Scientist: The target is thioredoxin from Gammaproteobacteria: MTNQVIKLNDQNFESLNKKDAKLVVRLWAEWCAPCQMMSPIYEQVADNLADENIIMGELNIDDFPSVAAKLAVRSIPTVVVFKNGKEINRSVGMMPAPELQALILKD

The starting minibinder is: MKHLRRKIIRLSKQIFKAAEKGESTDKLLKKLMKAAKKFFSASDYKEIVEKLKKFEAAGFPNIGMYMAYFVLFKLKQLQ

Modelled complex:
């Protein structure tokens, strides 16, 4: 089963963050070259974690700057992990798939 | 025009280093925007200014880093 990366926006971010699952948010933009390089890595990790209770999302900061500002993102790409509506992990910059999986699975 | 292109690239790299260290990029961003105004067409510069205003209005921390990425993106489009 594939785990589809969900396109986050100002309407669904809060509701998805309330679910009984981890919410993973990748912050990106089209003009960000390392973000583009990270996209296939993020999709691979989403597929690898398809059987986990994890929502894999991405937020385009150009389209939804208010949500990005709420998360206090200093740099992109950035991955933020939420559990029970609270941020539990964050990492800035590109990373290989095993490192990204470890970030997401860490409690 | 070659010196302005090199200055934009240099300022952008300085902004990335400052952002990585958690240092303010405000002075470097001002220099970058001044160089961009001299280098880019009026329409491209207007687009760059509109992007800056959008990030400011949204309350982004570290706006300099986002602007450095966007300015370099516009520069690459000129080949």
């Amino acid at each position: 089963m594939t785990n589809q990366v969900i396109k986050l926006n100002d309407q669904n971010f809060e509701s998805l963050n309330k679910k009984d699952a981890k919410l993973v948010v990748r912050l990106w933009a089209e003009w960000c070259a390392p973000c583009q390089m990270m996209s296939p890595i993020y999709e691979q990790v989403a597929d690898n974690l398809a059987d986990e209770n994890i929502i894999m999302g991405e937020l385009n900061i150009d389209d939804f700057p208010s949500v990005a500002a709420k998360l206090a993102v200093r740099s992109i790409p950035t991955v933020v992990v939420f559990k029970n509506g609270k941020e539990i992990n964050r990492s800035v910059g590109m990373m290989p798939a095993p490192e990204l999986q470890a970030l997401i699975l860490k409690d | 025009m070659k010196h302005l292109r090199r200055k934009i690239i240099r300022l952008s790299k300085q902004i990335f280093k400052a952002a990585e260290k958690g240092e303010s990029t405000d002075k470097l961003l001002k220099k970058l925007m001044k160089a961009a105004k001299k280098f880019f067409s009026a329409s491209d510069y207007k687009e760059i200014v509109e992007k800056l205003k959008k990030f400011e209005a949204a309350g982004f921390p570290n706006i300099g880093m986002y602007m450095a990425y966007f300015v370099l993106f516009k520069l690459k489009q000129l080949q």

Colleague: All structures and binding outcomes here are computational predictions, not assay measurements.

Scientist: What does Pro61→Asp, in a binder loop, do to binding?

Colleague: The starting design has no reliable pose, so Pro61's contacts are unknown. The edit greatly enhances predicted binding, and this variant becomes the parent for further edits. Asp61 forms a backbone-to-backbone hydrogen bond with target Arg74. Proline lacks a backbone NH and restricts the loop, so replacing it probably permits this pairing.

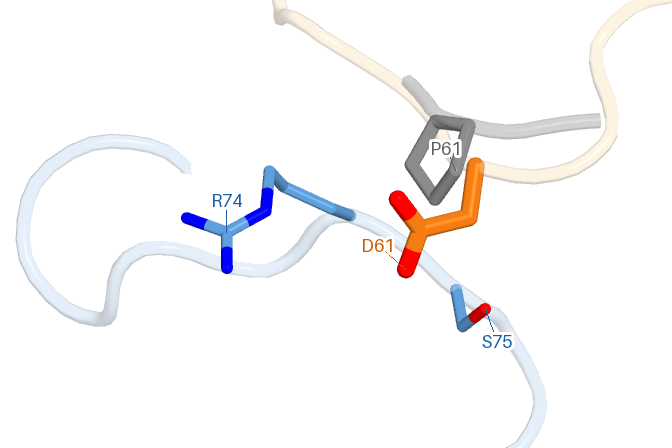
Pro61→Asp near target Arg74 and Ser75, with the old binder laid onto the new pose, the old side chain gray, the new orange and target residues blue. These views use one predicted model apiece and draw its polar contacts as dashes; the discussion ignores those that don't recur across predictions.

Scientist: How does Phe55→Tyr/Phe70→Tyr affect complex formation?

Colleague: These phenylalanines, in binder helices 3 and 4, both rest against target Trp31. Complex formation is predicted to be strongly disfavoured, so the parent stays. No dependable pose emerges. Burying a hydroxyl may be costly, but neither edit can be singled out.

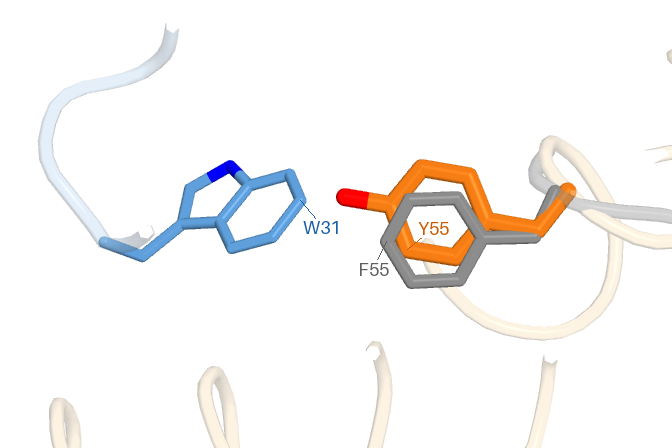
Phe55→Tyr beside target Trp31, with the variant laid onto the parent's pose.

Scientist: Lys54→Phe: keep or toss?

Colleague: Lys54, in binder helix 3, has no consistent target contact. Keep; predicted binding improves, making this the parent. Phe54 grazes target Ile61 and Pro65. A nonpolar ring plausibly suits that patch better than a charge, though the contact is light.

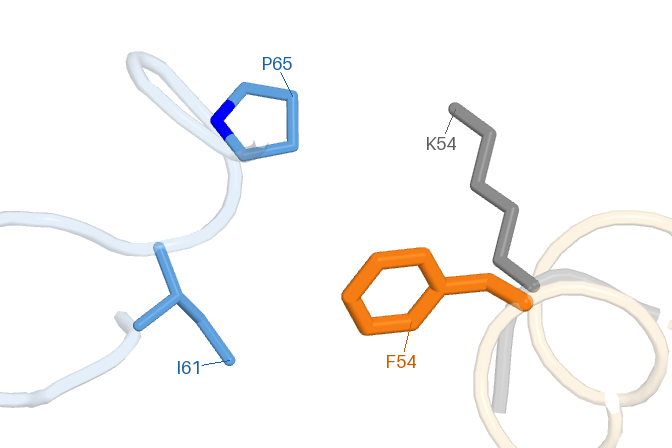
Lys54→Phe with target Ile61 and Pro65.

Scientist: How should Phe60→Pro rank against the parent?

Colleague: Phe60, in the binder loop, lies against target Val73, Arg74 and Ser75. The variant ranks far below the parent in predicted binding and is dropped. It cannot be placed reliably. Proline removes the aromatic surface and may distort the backbone beside binder Asp61.

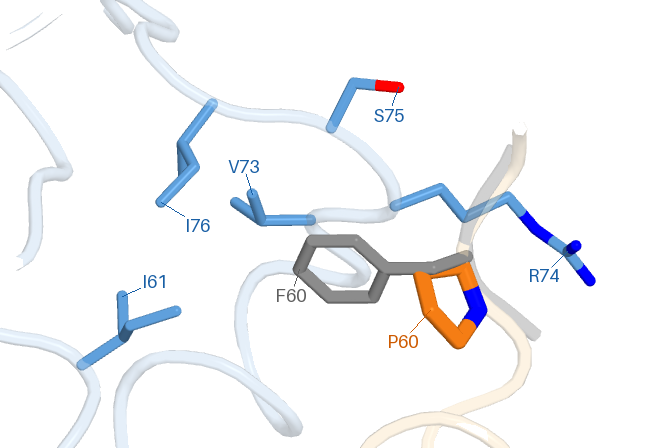
Phe60→Pro with target Val73, Arg74, Ser75 and Ile76.

Scientist: Is binding better after Phe73→Tyr, or not?

Colleague: Phe73, in binder helix 4, contacts target Glu30 and Trp31. Predicted binding is essentially unchanged, and the parent stays. Tyr73 touches the same pair, suggesting that the ring does the work and there is room for a hydroxyl.

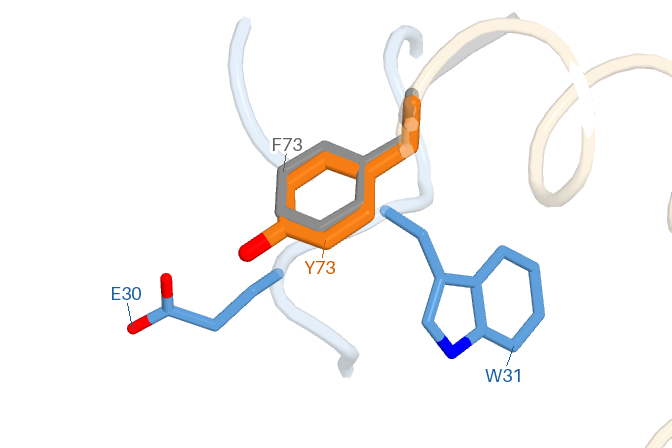
Phe73→Tyr with target Glu30 and Trp31.

Scientist: With Tyr69→His, does the binder become more or less sticky toward the target?

Colleague: Tyr69, in binder helix 4, covers target Trp31, Ala33 and Pro34. The variant is predicted to be less sticky, so tyrosine stays. His69 retains Trp31 and Pro34 but loses Ala33. Its smaller, more polar ring probably covers this nonpolar patch less well.

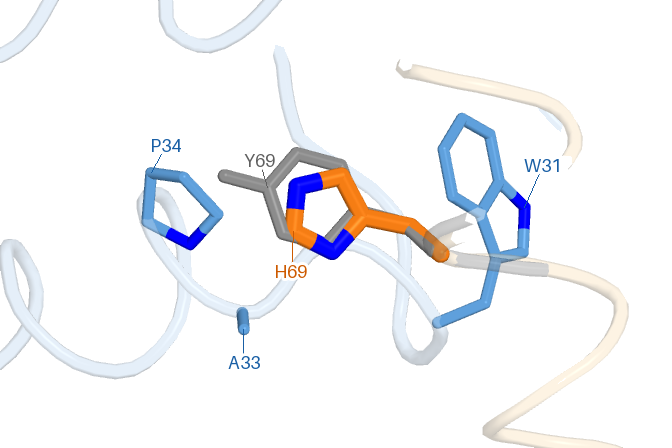
Tyr69→His with target Trp31, Ala33 and Pro34.

Scientist: Explain what Phe55→His/Phe73→Met does to binding.

Colleague: Both binder phenylalanines touch target Trp31, and Phe73 also reaches target Glu30. The pair severely impairs predicted binding and is discarded. No trustworthy pose remains. Packing around the tryptophan may suffer, but each edit's share is unknown.

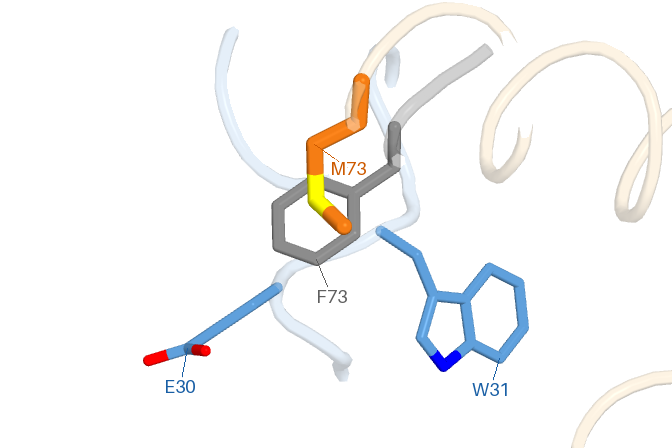
Phe73→Met with target Glu30 and Trp31.

Scientist: Predict the effect of Tyr66→Ser on complex formation.

Colleague: Tyr66, in binder helix 4, sits against target Trp31, Ser75 and Ile76, hydrogen bonding to Ser75 and the Ile76 backbone. Complex formation is predicted to be about the same, and the parent keeps tyrosine. Ser66 retains only the Trp31 contact. The contacts don't explain why losing so much costs so little.

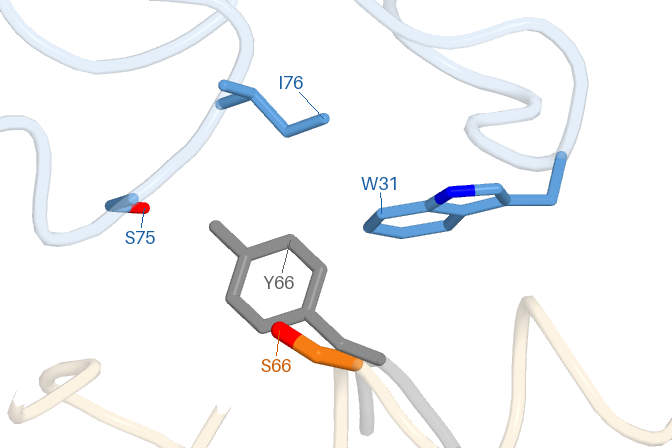
Tyr66→Ser with target Trp31, Ser75 and Ile76.

Scientist: Keep or toss Phe73→Gln, binding-wise?

Colleague: The parent's ring lies against target Glu30 and Trp31. Toss; predicted binding worsens sharply. Gln73 still meets Trp31 but loses Glu30. A flexible, polar amide is probably a poor substitute for a broad aromatic face.

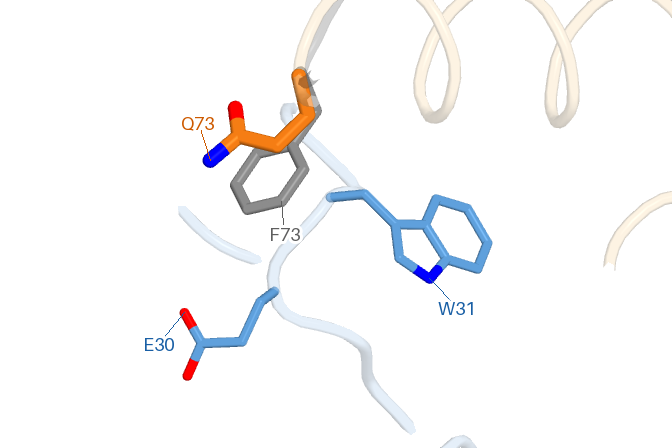
Phe73→Gln with target Glu30 and Trp31.

Scientist: Where does Lys51→Trp/Phe55→Ile rank?

Colleague: In binder helix 3, Lys51 forms a salt bridge with target Asp62, while Phe55 touches target Trp31. Predicted binding falls far below that of the parent, which stays. The variant has no credible pose. Tryptophan cannot make the salt bridge, and beta-branched isoleucine may fit the helix poorly; either or both could be responsible.

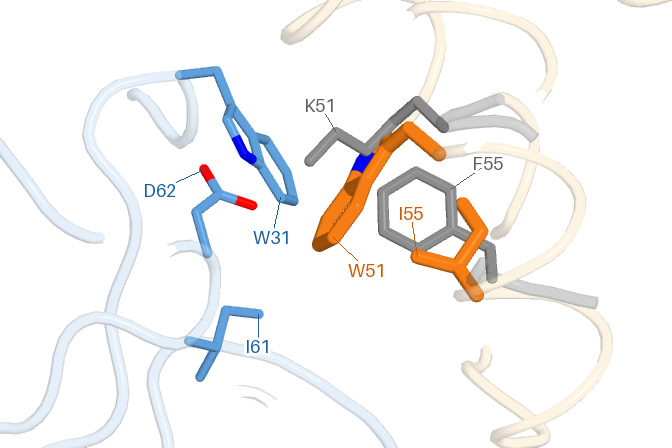
Lys51→Trp/Phe55→Ile with target Trp31, Ile61 and Asp62.

Scientist: Does Asp61→Tyr make binding better, or not?

Colleague: Binder Asp61 pairs its backbone with that of target Arg74. Predicted binding is about unchanged, so aspartate stays. Tyr61 keeps that pairing and adds packing and another hydrogen bond with Arg74, which also bonds to the backbone of binder Gly59. Since such different side chains perform alike, the backbone pairing is probably what matters.

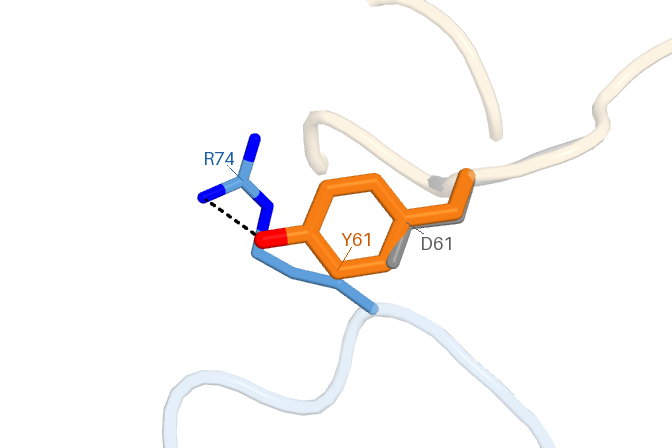
Asp61→Tyr with target Arg74.

Scientist: Is the binder more or less sticky with Phe55→Met?

Colleague: Binder Phe55 leans on target Trp31. The variant is predicted to be about equally sticky and is not carried forward. Met55 preserves the contact, and binder Lys51 now meets the tryptophan too. A flexible nonpolar chain apparently can stand in for the ring.

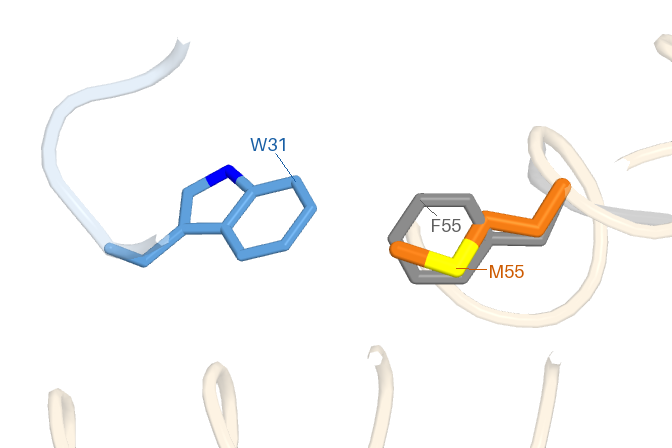
Phe55→Met with target Trp31.

Scientist: What does Phe70→Asp do to binding?

Colleague: Phe70 presses against target Trp31 from binder helix 4. The edit greatly impairs predicted binding, so phenylalanine stays. Asp70 hardly reaches the tryptophan. The likely costs are lost nonpolar packing and a charge placed where water has limited access.

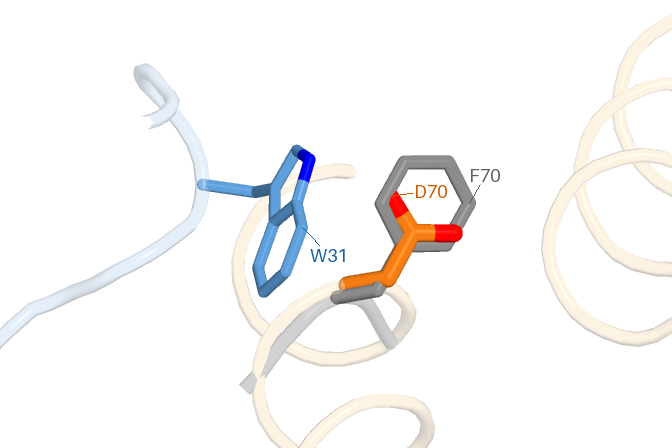
Phe70→Asp with target Trp31.

Scientist: What is expected of complex formation with Phe60→His?

Colleague: Binder Phe60 spans target Val73, Arg74 and Ser75. Complex formation is predicted to be strongly disfavoured, and the parent stands. His60 touches Arg74 and hydrogen bonds to its backbone, but loses the other two residues. Elsewhere, binder Phe54 settles against target Pro65, while target Arg74 gains a salt bridge with binder Asp61 and a hydrogen bond with the binder's Gly59 backbone. These additions apparently cannot replace phenylalanine's broad nonpolar coverage.

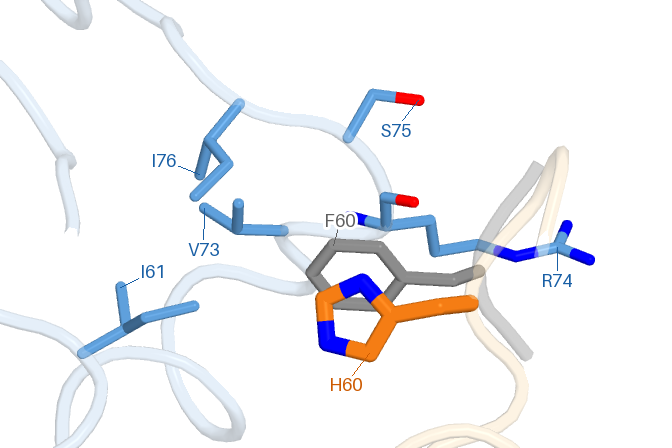
Phe60→His with target Val73, Arg74, Ser75 and Ile76.

Scientist: Ala35→Val/Phe55→Leu: keep or toss?

Colleague: Ala35, in binder helix 2, makes no persistent target contact, while Phe55 rests on target Trp31. Keep; predicted binding improves, and this becomes the parent. Val35 also lacks a persistent contact, and Leu55 only brushes Trp31. However, binder Lys51, Phe54 and Phe60 gain packing against target Trp31, Pro65 and Ile76, respectively. The binder may seat itself better, though neither edit can take the credit alone.

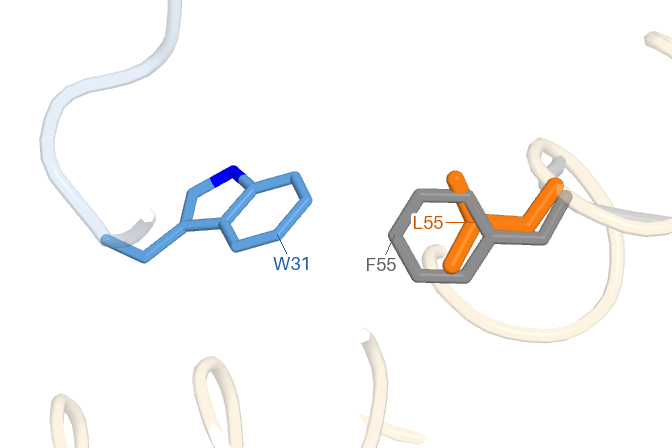
Phe55→Leu with target Trp31.

Scientist: How does Ala58→Gln/Tyr69→Ile rank against this parent?

Colleague: Ala58, in binder helix 3, lightly touches target Val73 and Arg74, and binder Tyr69 covers target Trp31, Ala33 and Pro34. The variant ranks far lower in predicted binding and is dropped. Gln58 lies against target Val73 and hydrogen bonds to the target backbone at Ala68 and Val73, while binder Phe60 gains target Ile61. Ile69 keeps only Trp31. Uncovering Ala33 and Pro34 may be the cost, consistent with Tyr69→His, but the glutamine could contribute too.

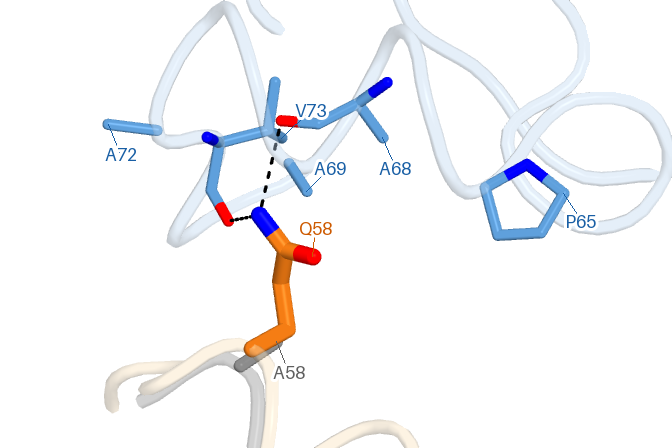
Ala58→Gln with target residues including Ala68 and Val73.

Scientist: Is binding better with Phe73→Lys, or not?

Colleague: Binder Phe73 still contacts target Glu30 and Trp31 in the parent. Predicted binding is worse, so the ring stays. Lys73 touches only Trp31, with no salt bridge to Glu30 despite their opposite charges. This position again seems to prefer an aromatic face.

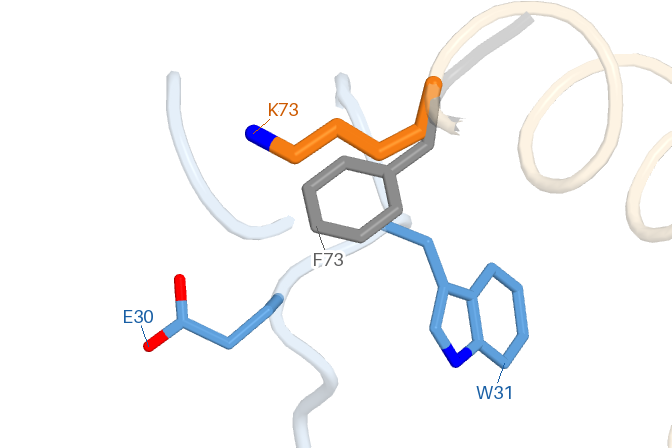
Phe73→Lys with target Glu30 and Trp31.

Scientist: Which design ranks best overall?

Colleague: The one carrying Ala35→Val/Lys54→Phe/Phe55→Leu/Pro61→Asp. Its predicted binding is far better than the starting design's, and its interface is modelled with confidence.

Its sequence is: MKHLRRKIIRLSKQIFKAAEKGESTDKLLKKLMKVAKKFFSASDYKEIVEKLKFLEAAGFDNIGMYMAYFVLFKLKQLQ

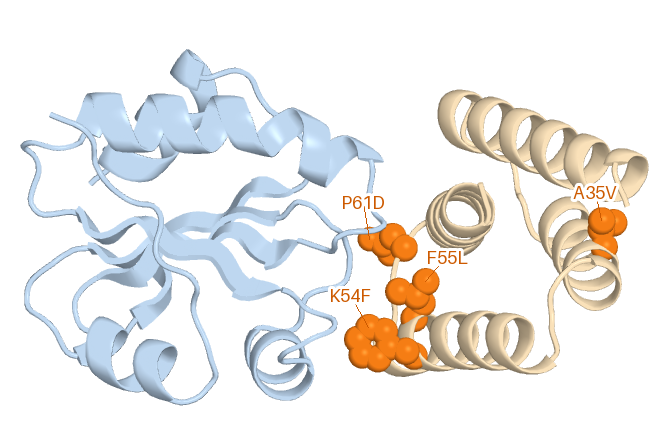
The whole final complex, with the target pale blue, the binder pale orange and side chains that differ from the start as orange spheres.

Scientist: What does this target want from a binder?

Colleague: The predictions favour nonpolar packing around target Trp31. On the binder, that means phenylalanine at 70, phenylalanine or tyrosine at 73, and Tyr69 reaching across to target Ala33 and Pro34. Along the target loop from Val73 to Ile76, they favour binder Phe60, followed by a residue whose backbone can pair with target Arg74; aspartate and tyrosine both serve.

In binder helix 3, the preferred design has Phe54 against target Pro65 and Lys51 bridging to target Asp62, although that lysine is never changed alone. Binder position 55 accepts phenylalanine, methionine or, alongside Val35, leucine. Binder Tyr66 is well connected, yet serine does about as well.

The predictions argue against proline at binder positions 60 and 61, histidine at 60 or 69, aspartate at 70, and glutamine or lysine at 73. They favour preserving aromatic coverage at 60, 69, 70 and 73 over trading it for extra polar contacts.